Engineer: The binder covers a mostly helical surface of the Ceetrepovirus tail assembly chaperone, where an aromatic patch lies beside acidic residues.

The target is: MAKFEDMLTKAQARAKASKKNKEPFVIEIEGETYSIDYPDAQAYLEMSTLDESEILQQMKVVFRNNPRAFNALMRSLAGQPAEVIEVVLDEMFAFWNDDSLAQPGKSKA

The starting 88-residue minibinder is: SFFGAVDRLIAQIESFLASKAFSDLAFGNQFNVYRPFNGLKKARAAGDEARIRELARRFLERSEASKGARANEPLREVMARARETLRQ

Folding the sequences together gives this model.
């Protein structure tokens, strides 16, 4: 009999051993500082189905654990070119692509 | 043909997505493969050449900017295939 709790324990151990950068992305919007967590398993699965044209869904998935940051970002888009959203997402993913920023012992599943 | 090259590119990305080399990529690089892949399949089904070219170009730009992507040999092969497709 397979138990999910045992699989979860094994997955968490693998995540702790990871050398990938899983630090929160920190962004300042209108003078306030927000911390966006590394995508969890649900966010990863949702994002794996999205394409380039689904920008709002991409933002909702990435910002799901910080609705204040999401709302601040949405307010700041007024009068801005659409390219702003793509740049924000690109900067976040470039941050997580940089393994030199990883913090040993802080990795989470 | 262009669409023939696109079909081969999509097939190679599908193979790469199933590989350990893909699983070794940082999240942002994995997502930089998923987004154009999902978009390429839709654009190919629509026969939208301009959209396909835009997606392939963006994929290359993001991947070439990433040290982790450039260090991943199977991904470099996908990038080379995308460049060949854009030459069609």
């Amino acid at each position: 009999m397979a138990k999910f709790e045992d699989m979860l324990t094994k997955a968490q151990a693998r995540a702790k051993a990871s050398k990938k950068n899983k630090e929160p992305f920190v962004i300042e919007i209108e003078g306030e500082t927000y911390s966006i967590d590394y995508p969890d398993a649900q966010a990863y699965l949702e994002m794996s189905t999205l394409d380039e044209s689904e920008i709002l869904q991409q933002m909702k998935v990435v910002f799901r654990n910080n609705p204040r940051a999401f709302n601040a970002l949405m307010r700041s888009l007024a009068g801005q070119p659409a390219e702003v959203i793509e740049v924000v997402l690109d900067e976040m993913f470039a941050f997580w692509n940089d393994d030199s920023l990883a913090q040993p012992g802080k990795s989470k599943a | 043909s262009f669409f023939g090259a696109v079909d081969r590119l999509i097939a190679q990305i599908e193979s790469f997505l199933a590989s350990k080399a893909f699983s070794d990529l940082a999240f942002g690089n994995q997502f930089n493969v998923y987004r154009p892949f999902n978009g390429l399949k839709k654009a190919r089904a629509a026969g939208d050449e301009a959209r396909i070219r835009e997606l392939a170009r963006r994929f290359l730009e993001r991947s070439e900017a990433s040290k982790g992507a450039r260090a991943n040999e199977p991904l470099r092969e996908v990038m080379a295939r995308a460049r060949e497709t854009l030459r069609q």

How do they meet?

Analyst: Binder helix 3 lays F27, Q30, F31 and Y34 over the patch around target Y44, M47 and F93. Binder R35, K42, R58 and R62 pair with the acidic residues. All structures and binding outcomes here are computational estimates, not measurements.

Engineer: Does A26G in the binder weaken binding?

Analyst: No, predicted binding looks unaffected. This loop alanine rests against target N97, while glycine only grazes target K20, W96 and N97. Binder Y34 also loses its hydrogen bond to target Y44, at no apparent cost. The starting design remains our reference, the best so far.

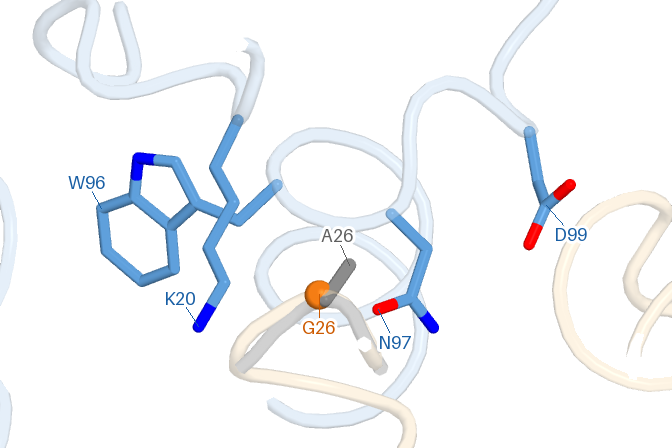
A26G with target K20, W96, N97 and D99, showing the old side chain in gray, the new in orange and target residues in blue. Here and below, any dashes link polar atoms that lie close in one sampled model; the text follows the consensus of the predictions, so the two can differ.

Engineer: How does L25A change affinity?

Analyst: It probably lowers it, by the prediction, so leucine stays. Either residue at this loop position bonds to target K20 through its backbone. However, binder Q30 loses its hydrogen bond to target Y44, suggesting that leucine's bulk helps position the neighboring helix.

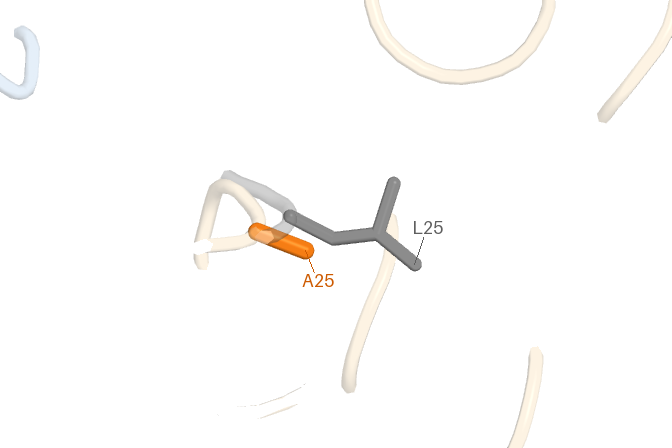
The binder's L25A replacement.

Engineer: Is the effect of R58E positive, negative or null?

Analyst: About null, as modelled. In helix 4, arginine's salt bridge to target E86 gives way to a glutamate near the like-charged target E52. That would normally be unfavorable, so the contacts don't explain the tolerance. The reference stands.

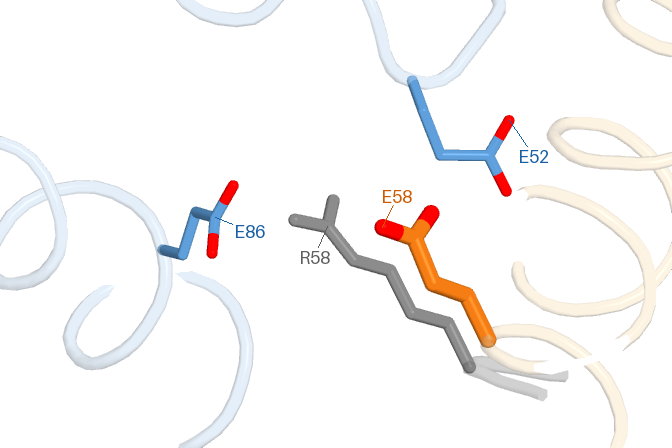
R58E with target E52 and E86.

Engineer: Is F31M deleterious to binding?

Analyst: No, it is predicted to be advantageous. In helix 3, phenylalanine touches target M47, Q58 and F93; methionine exchanges Q58 for Y44. Binder R35 now leans on target Q58 and F93 instead of D51, and binder F27 trades target M47 for W96, though binder Y34 loses its hydrogen bond to target Y44. A flexible, slimmer hydrophobic chain may let its neighbors settle better. This candidate becomes the reference.

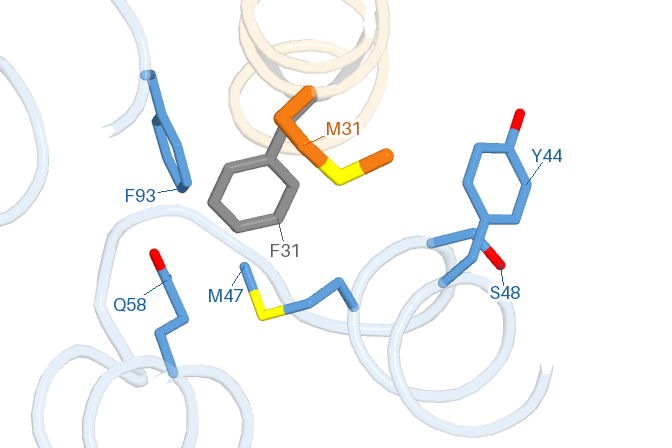
F31M with target Y44, M47, S48, Q58 and F93.

Engineer: Suppose I say T85I would impair recognition. True?

Analyst: Not true; computed recognition stays steady. Neither the polar threonine nor the hydrophobic isoleucine makes lasting contact with the target from helix 6. Threonine stays.

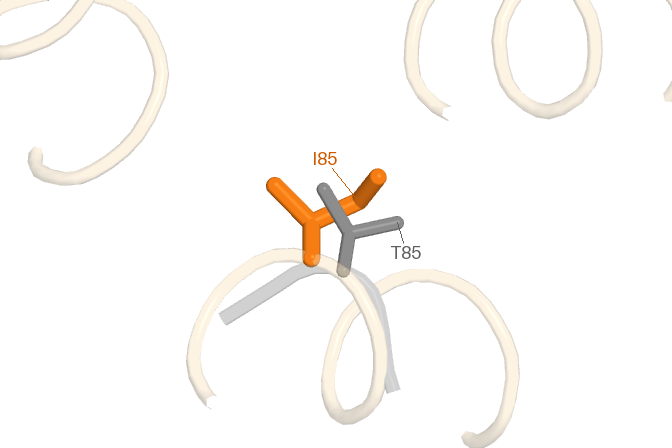
The binder's T85I replacement.

Engineer: Do Q30D, Y34F and V78I together weaken binding?

Analyst: Yes, the predicted loss is large, and they are dropped. In the reference, binder Q30 hydrogen-bonds to target Y44, binder Y34 lies against target Y44 and S48, and V78 in binder helix 6 has no stable contact. Aspartate is shorter and charged, and phenylalanine lacks the hydroxyl, but this candidate has no reliable placement, and no single replacement can be blamed.

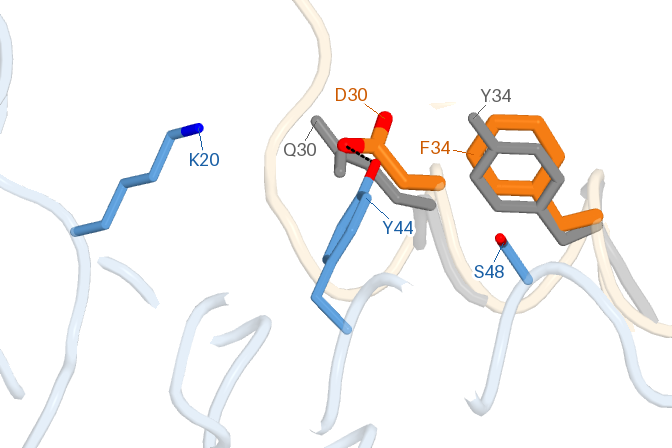
Y34F and Q30D with target K20, Y44 and S48.

Engineer: How do G39H, E61W and G68H change affinity?

Analyst: They are expected to lower it sharply. G39 in helix 3 just brushes target D51, while E61 and G68, in binder helices 4 and 5, make no consistent contact. Three bulky rings might crowd the fold or interface, but the bound arrangement is too uncertain to tell. The reference holds.

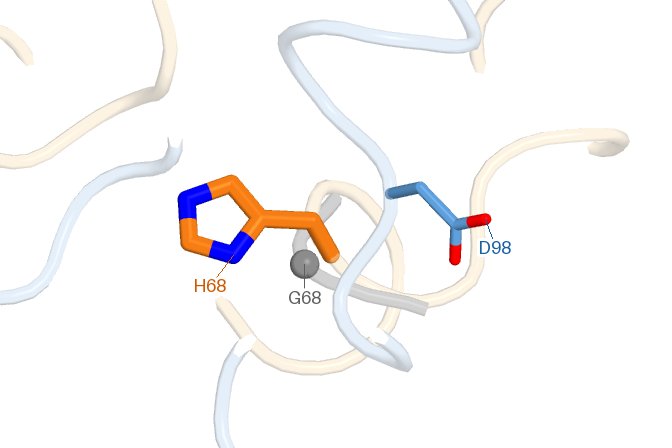
G68H with target D98.

Engineer: Is the combined effect of F27Y, Q30V and A56I positive, negative or null?

Analyst: Strongly negative in the prediction, so none is kept. Binder F27 nestles among target Y38, P39, Y44, F93 and W96, where a hydroxyl may be hard to accommodate. Valine cannot reproduce glutamine's side-chain hydrogen bond to target Y44, and A56 in helix 4 has no regular target partner. Without a dependable bound structure, the cause stays open.

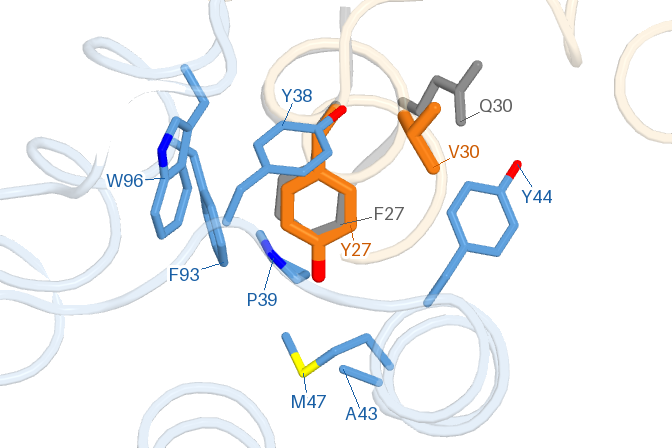
F27Y and Q30V with target Y38, P39, Y44, M47, F93 and W96.

Engineer: Is A26N deleterious?

Analyst: No, it is modelled as neutral. Asparagine keeps the loop's contact with target N97 and adds hydrogen bonds to target D99 and the W96 backbone. These may merely replace bonds to water. It isn't carried forward.

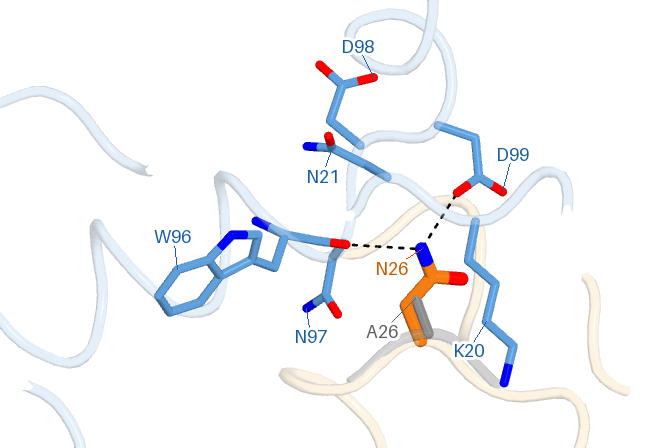
A26N with target K20, N21, W96, N97, D98 and D99.

Engineer: E61A would impair recognition. True?

Analyst: Not true; predicted recognition is about the same. This helix 4 position has no persistent target contact with or without its charge. The reference keeps glutamate.

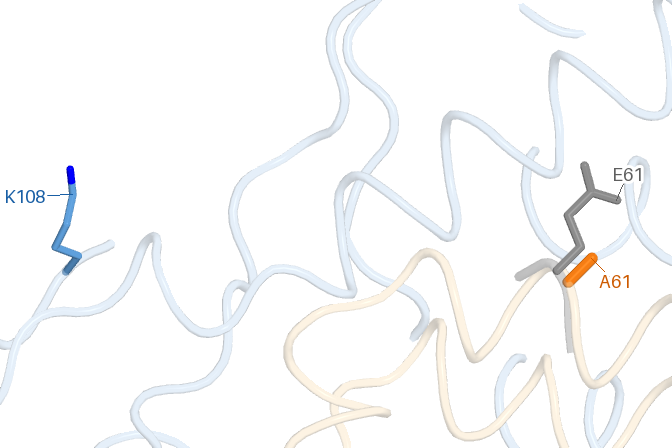
E61A with target K108.

Engineer: Does D24E weaken binding?

Analyst: No, computed binding looks unaffected. Both acids only skim target K20 from helix 2, so the extra length brings no firm salt bridge. Aspartate stays.

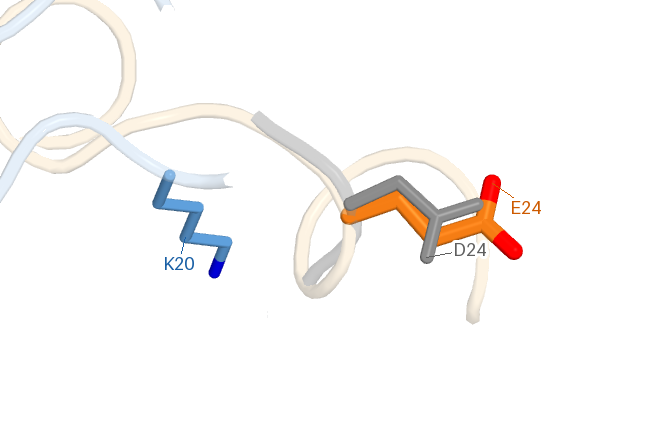
D24E with target K20.

Engineer: How does M31Y change affinity?

Analyst: It lowers the predicted affinity. Tyrosine keeps target M47 and F93 but leaves Y44 and hydrogen-bonds to Q58. Binder F27 regains target M47, yet binder R35 loses its hold on target Q58 and its salt bridge to target E52. The ring seems to compete with arginine for Q58, consistent with methionine outdoing both aromatics tried here. Methionine stays.

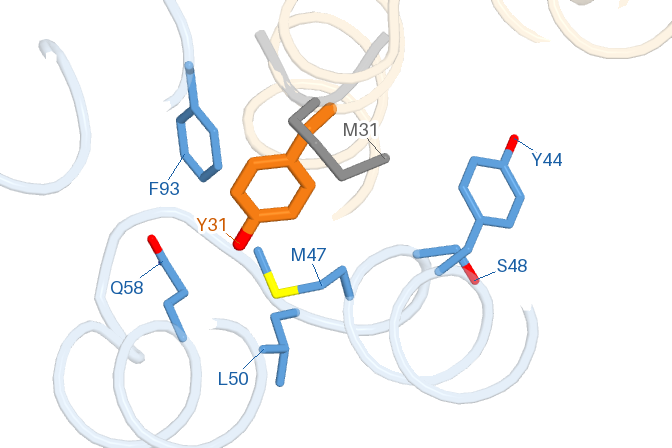
M31Y with target Y44, M47, S48, L50, Q58 and F93.

Engineer: On the present reference, is A26G positive, negative or null?

Analyst: Positive, as computed, and this candidate becomes the reference. Alanine's contact with target N97 gives way to light touches on W96, N97 and D98. Binder R35 shifts its packing from target Q58 to D51, where binder K42 loses some. These contacts don't readily explain the gain. Since the replacement is neutral in the starting design, glycine's backbone freedom may help only alongside M31.

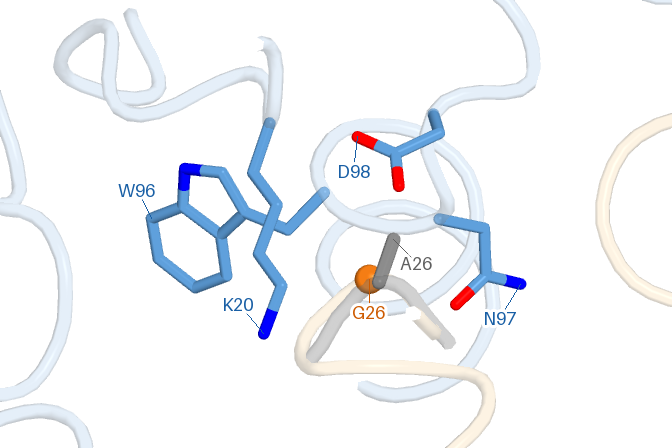
A26G with target K20, W96, N97 and D98.

Engineer: Are G26A, Q30D and Y34K together deleterious?

Analyst: Yes, severely so in the prediction, and the reference stands. Alanine only grazes the target, and aspartate still hydrogen-bonds to target Y44. But neither binder position 30 nor 34 now packs against that ring; lysine retains just target S48. Binder G28 also loses its backbone bond to target N97, and binder R35 its packing against target E52. Uncovering Y44 plausibly hurts, though the helpful glycine is removed too.

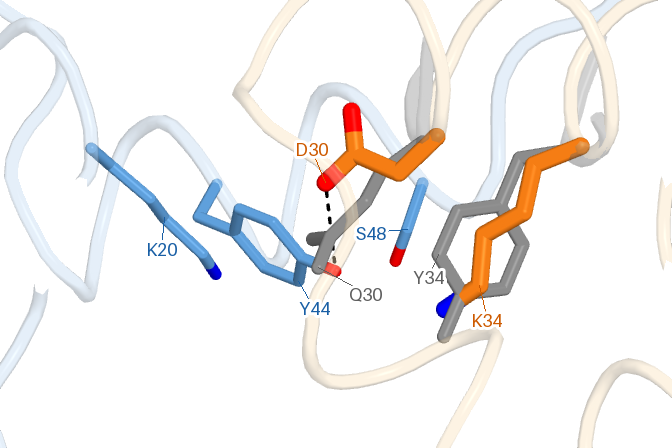
Y34K and Q30D with target K20, Y44 and S48.

Engineer: F27H, Q30T and N32D would impair recognition. True?

Analyst: True, modelled recognition is greatly impaired, so all three helix 3 replacements are discarded. Histidine offers the target's aromatic patch less hydrophobic surface, threonine may fall short of target Y44, and aspartate puts charge where asparagine brushes target F93. These are inferences, as the candidate's position on the target is unresolved.

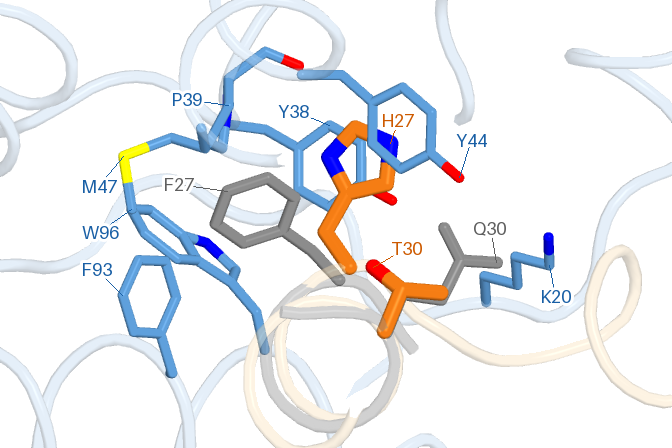
F27H and Q30T with target Y38, P39, Y44, M47, F93 and W96.

Engineer: Do F16Y, P36F and R58K weaken binding?

Analyst: No, they strengthen predicted binding and are carried forward. In the reference, binder R58 hardly reaches target E52 and E86; lysine rests against E52 and forms a salt bridge with E86. Binder R35 gains a bridge to target D90 and packing against Q58, and binder K42 settles back against target D51, while binder N38 leaves target T49. Neither Y16 in helix 1 nor F36 in helix 3 steadily touches the target, but they could act through the fold, so credit belongs to the set.

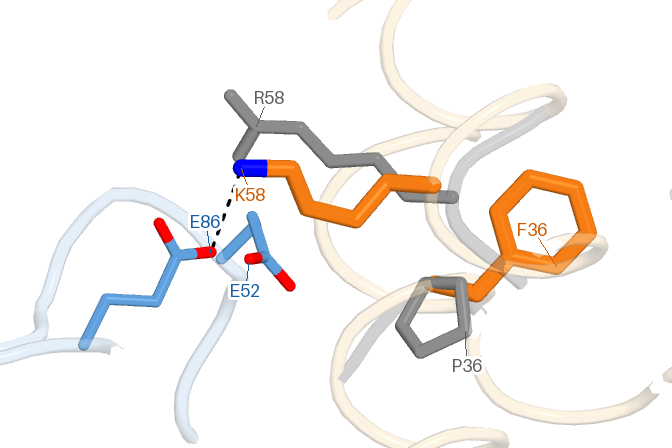
R58K and P36F with target E52 and E86.

Engineer: Which design is best overall?

Analyst: That last candidate, carrying F16Y, A26G, F31M, P36F and R58K. It is predicted to bind far better than the start, with a confidently modelled interface.

Its sequence is: SFFGAVDRLIAQIESYLASKAFSDLGFGNQMNVYRFFNGLKKARAAGDEARIRELARKFLERSEASKGARANEPLREVMARARETLRQ

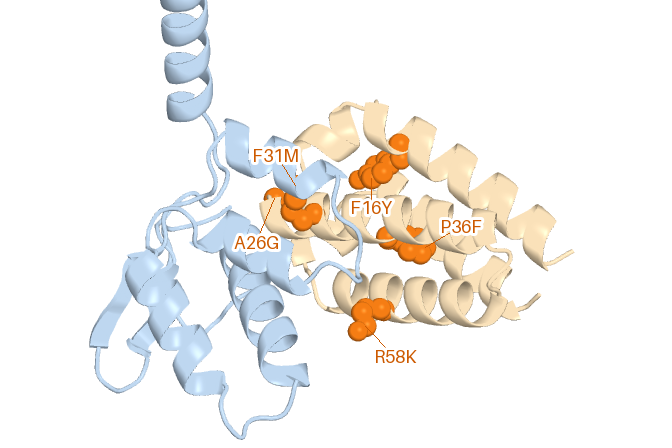
The final complex, with the target pale blue, the binder pale orange and side chains that differ from the start as orange spheres.

Engineer: What does this target want from a binder?

Analyst: The predictions favor covering its aromatic patch with binder F27, Q30 and Y34, plus flexible methionine rather than a ring at 31. They favor positive side chains at binder 35, 42 and 62 facing the target's acidic residues; lysine at 58 joins them, although charge reversal there is tolerated in the starting design. Binder N29 and N38 supply hydrogen bonds, and the loop does best with leucine at 25 and glycine at 26.

Avoid trimming binder L25 to alanine or displacing R35. Be wary of changing binder 27, 30 and 34 or enlarging the glycines at 39 and 68, though that caution rests only on combined replacements.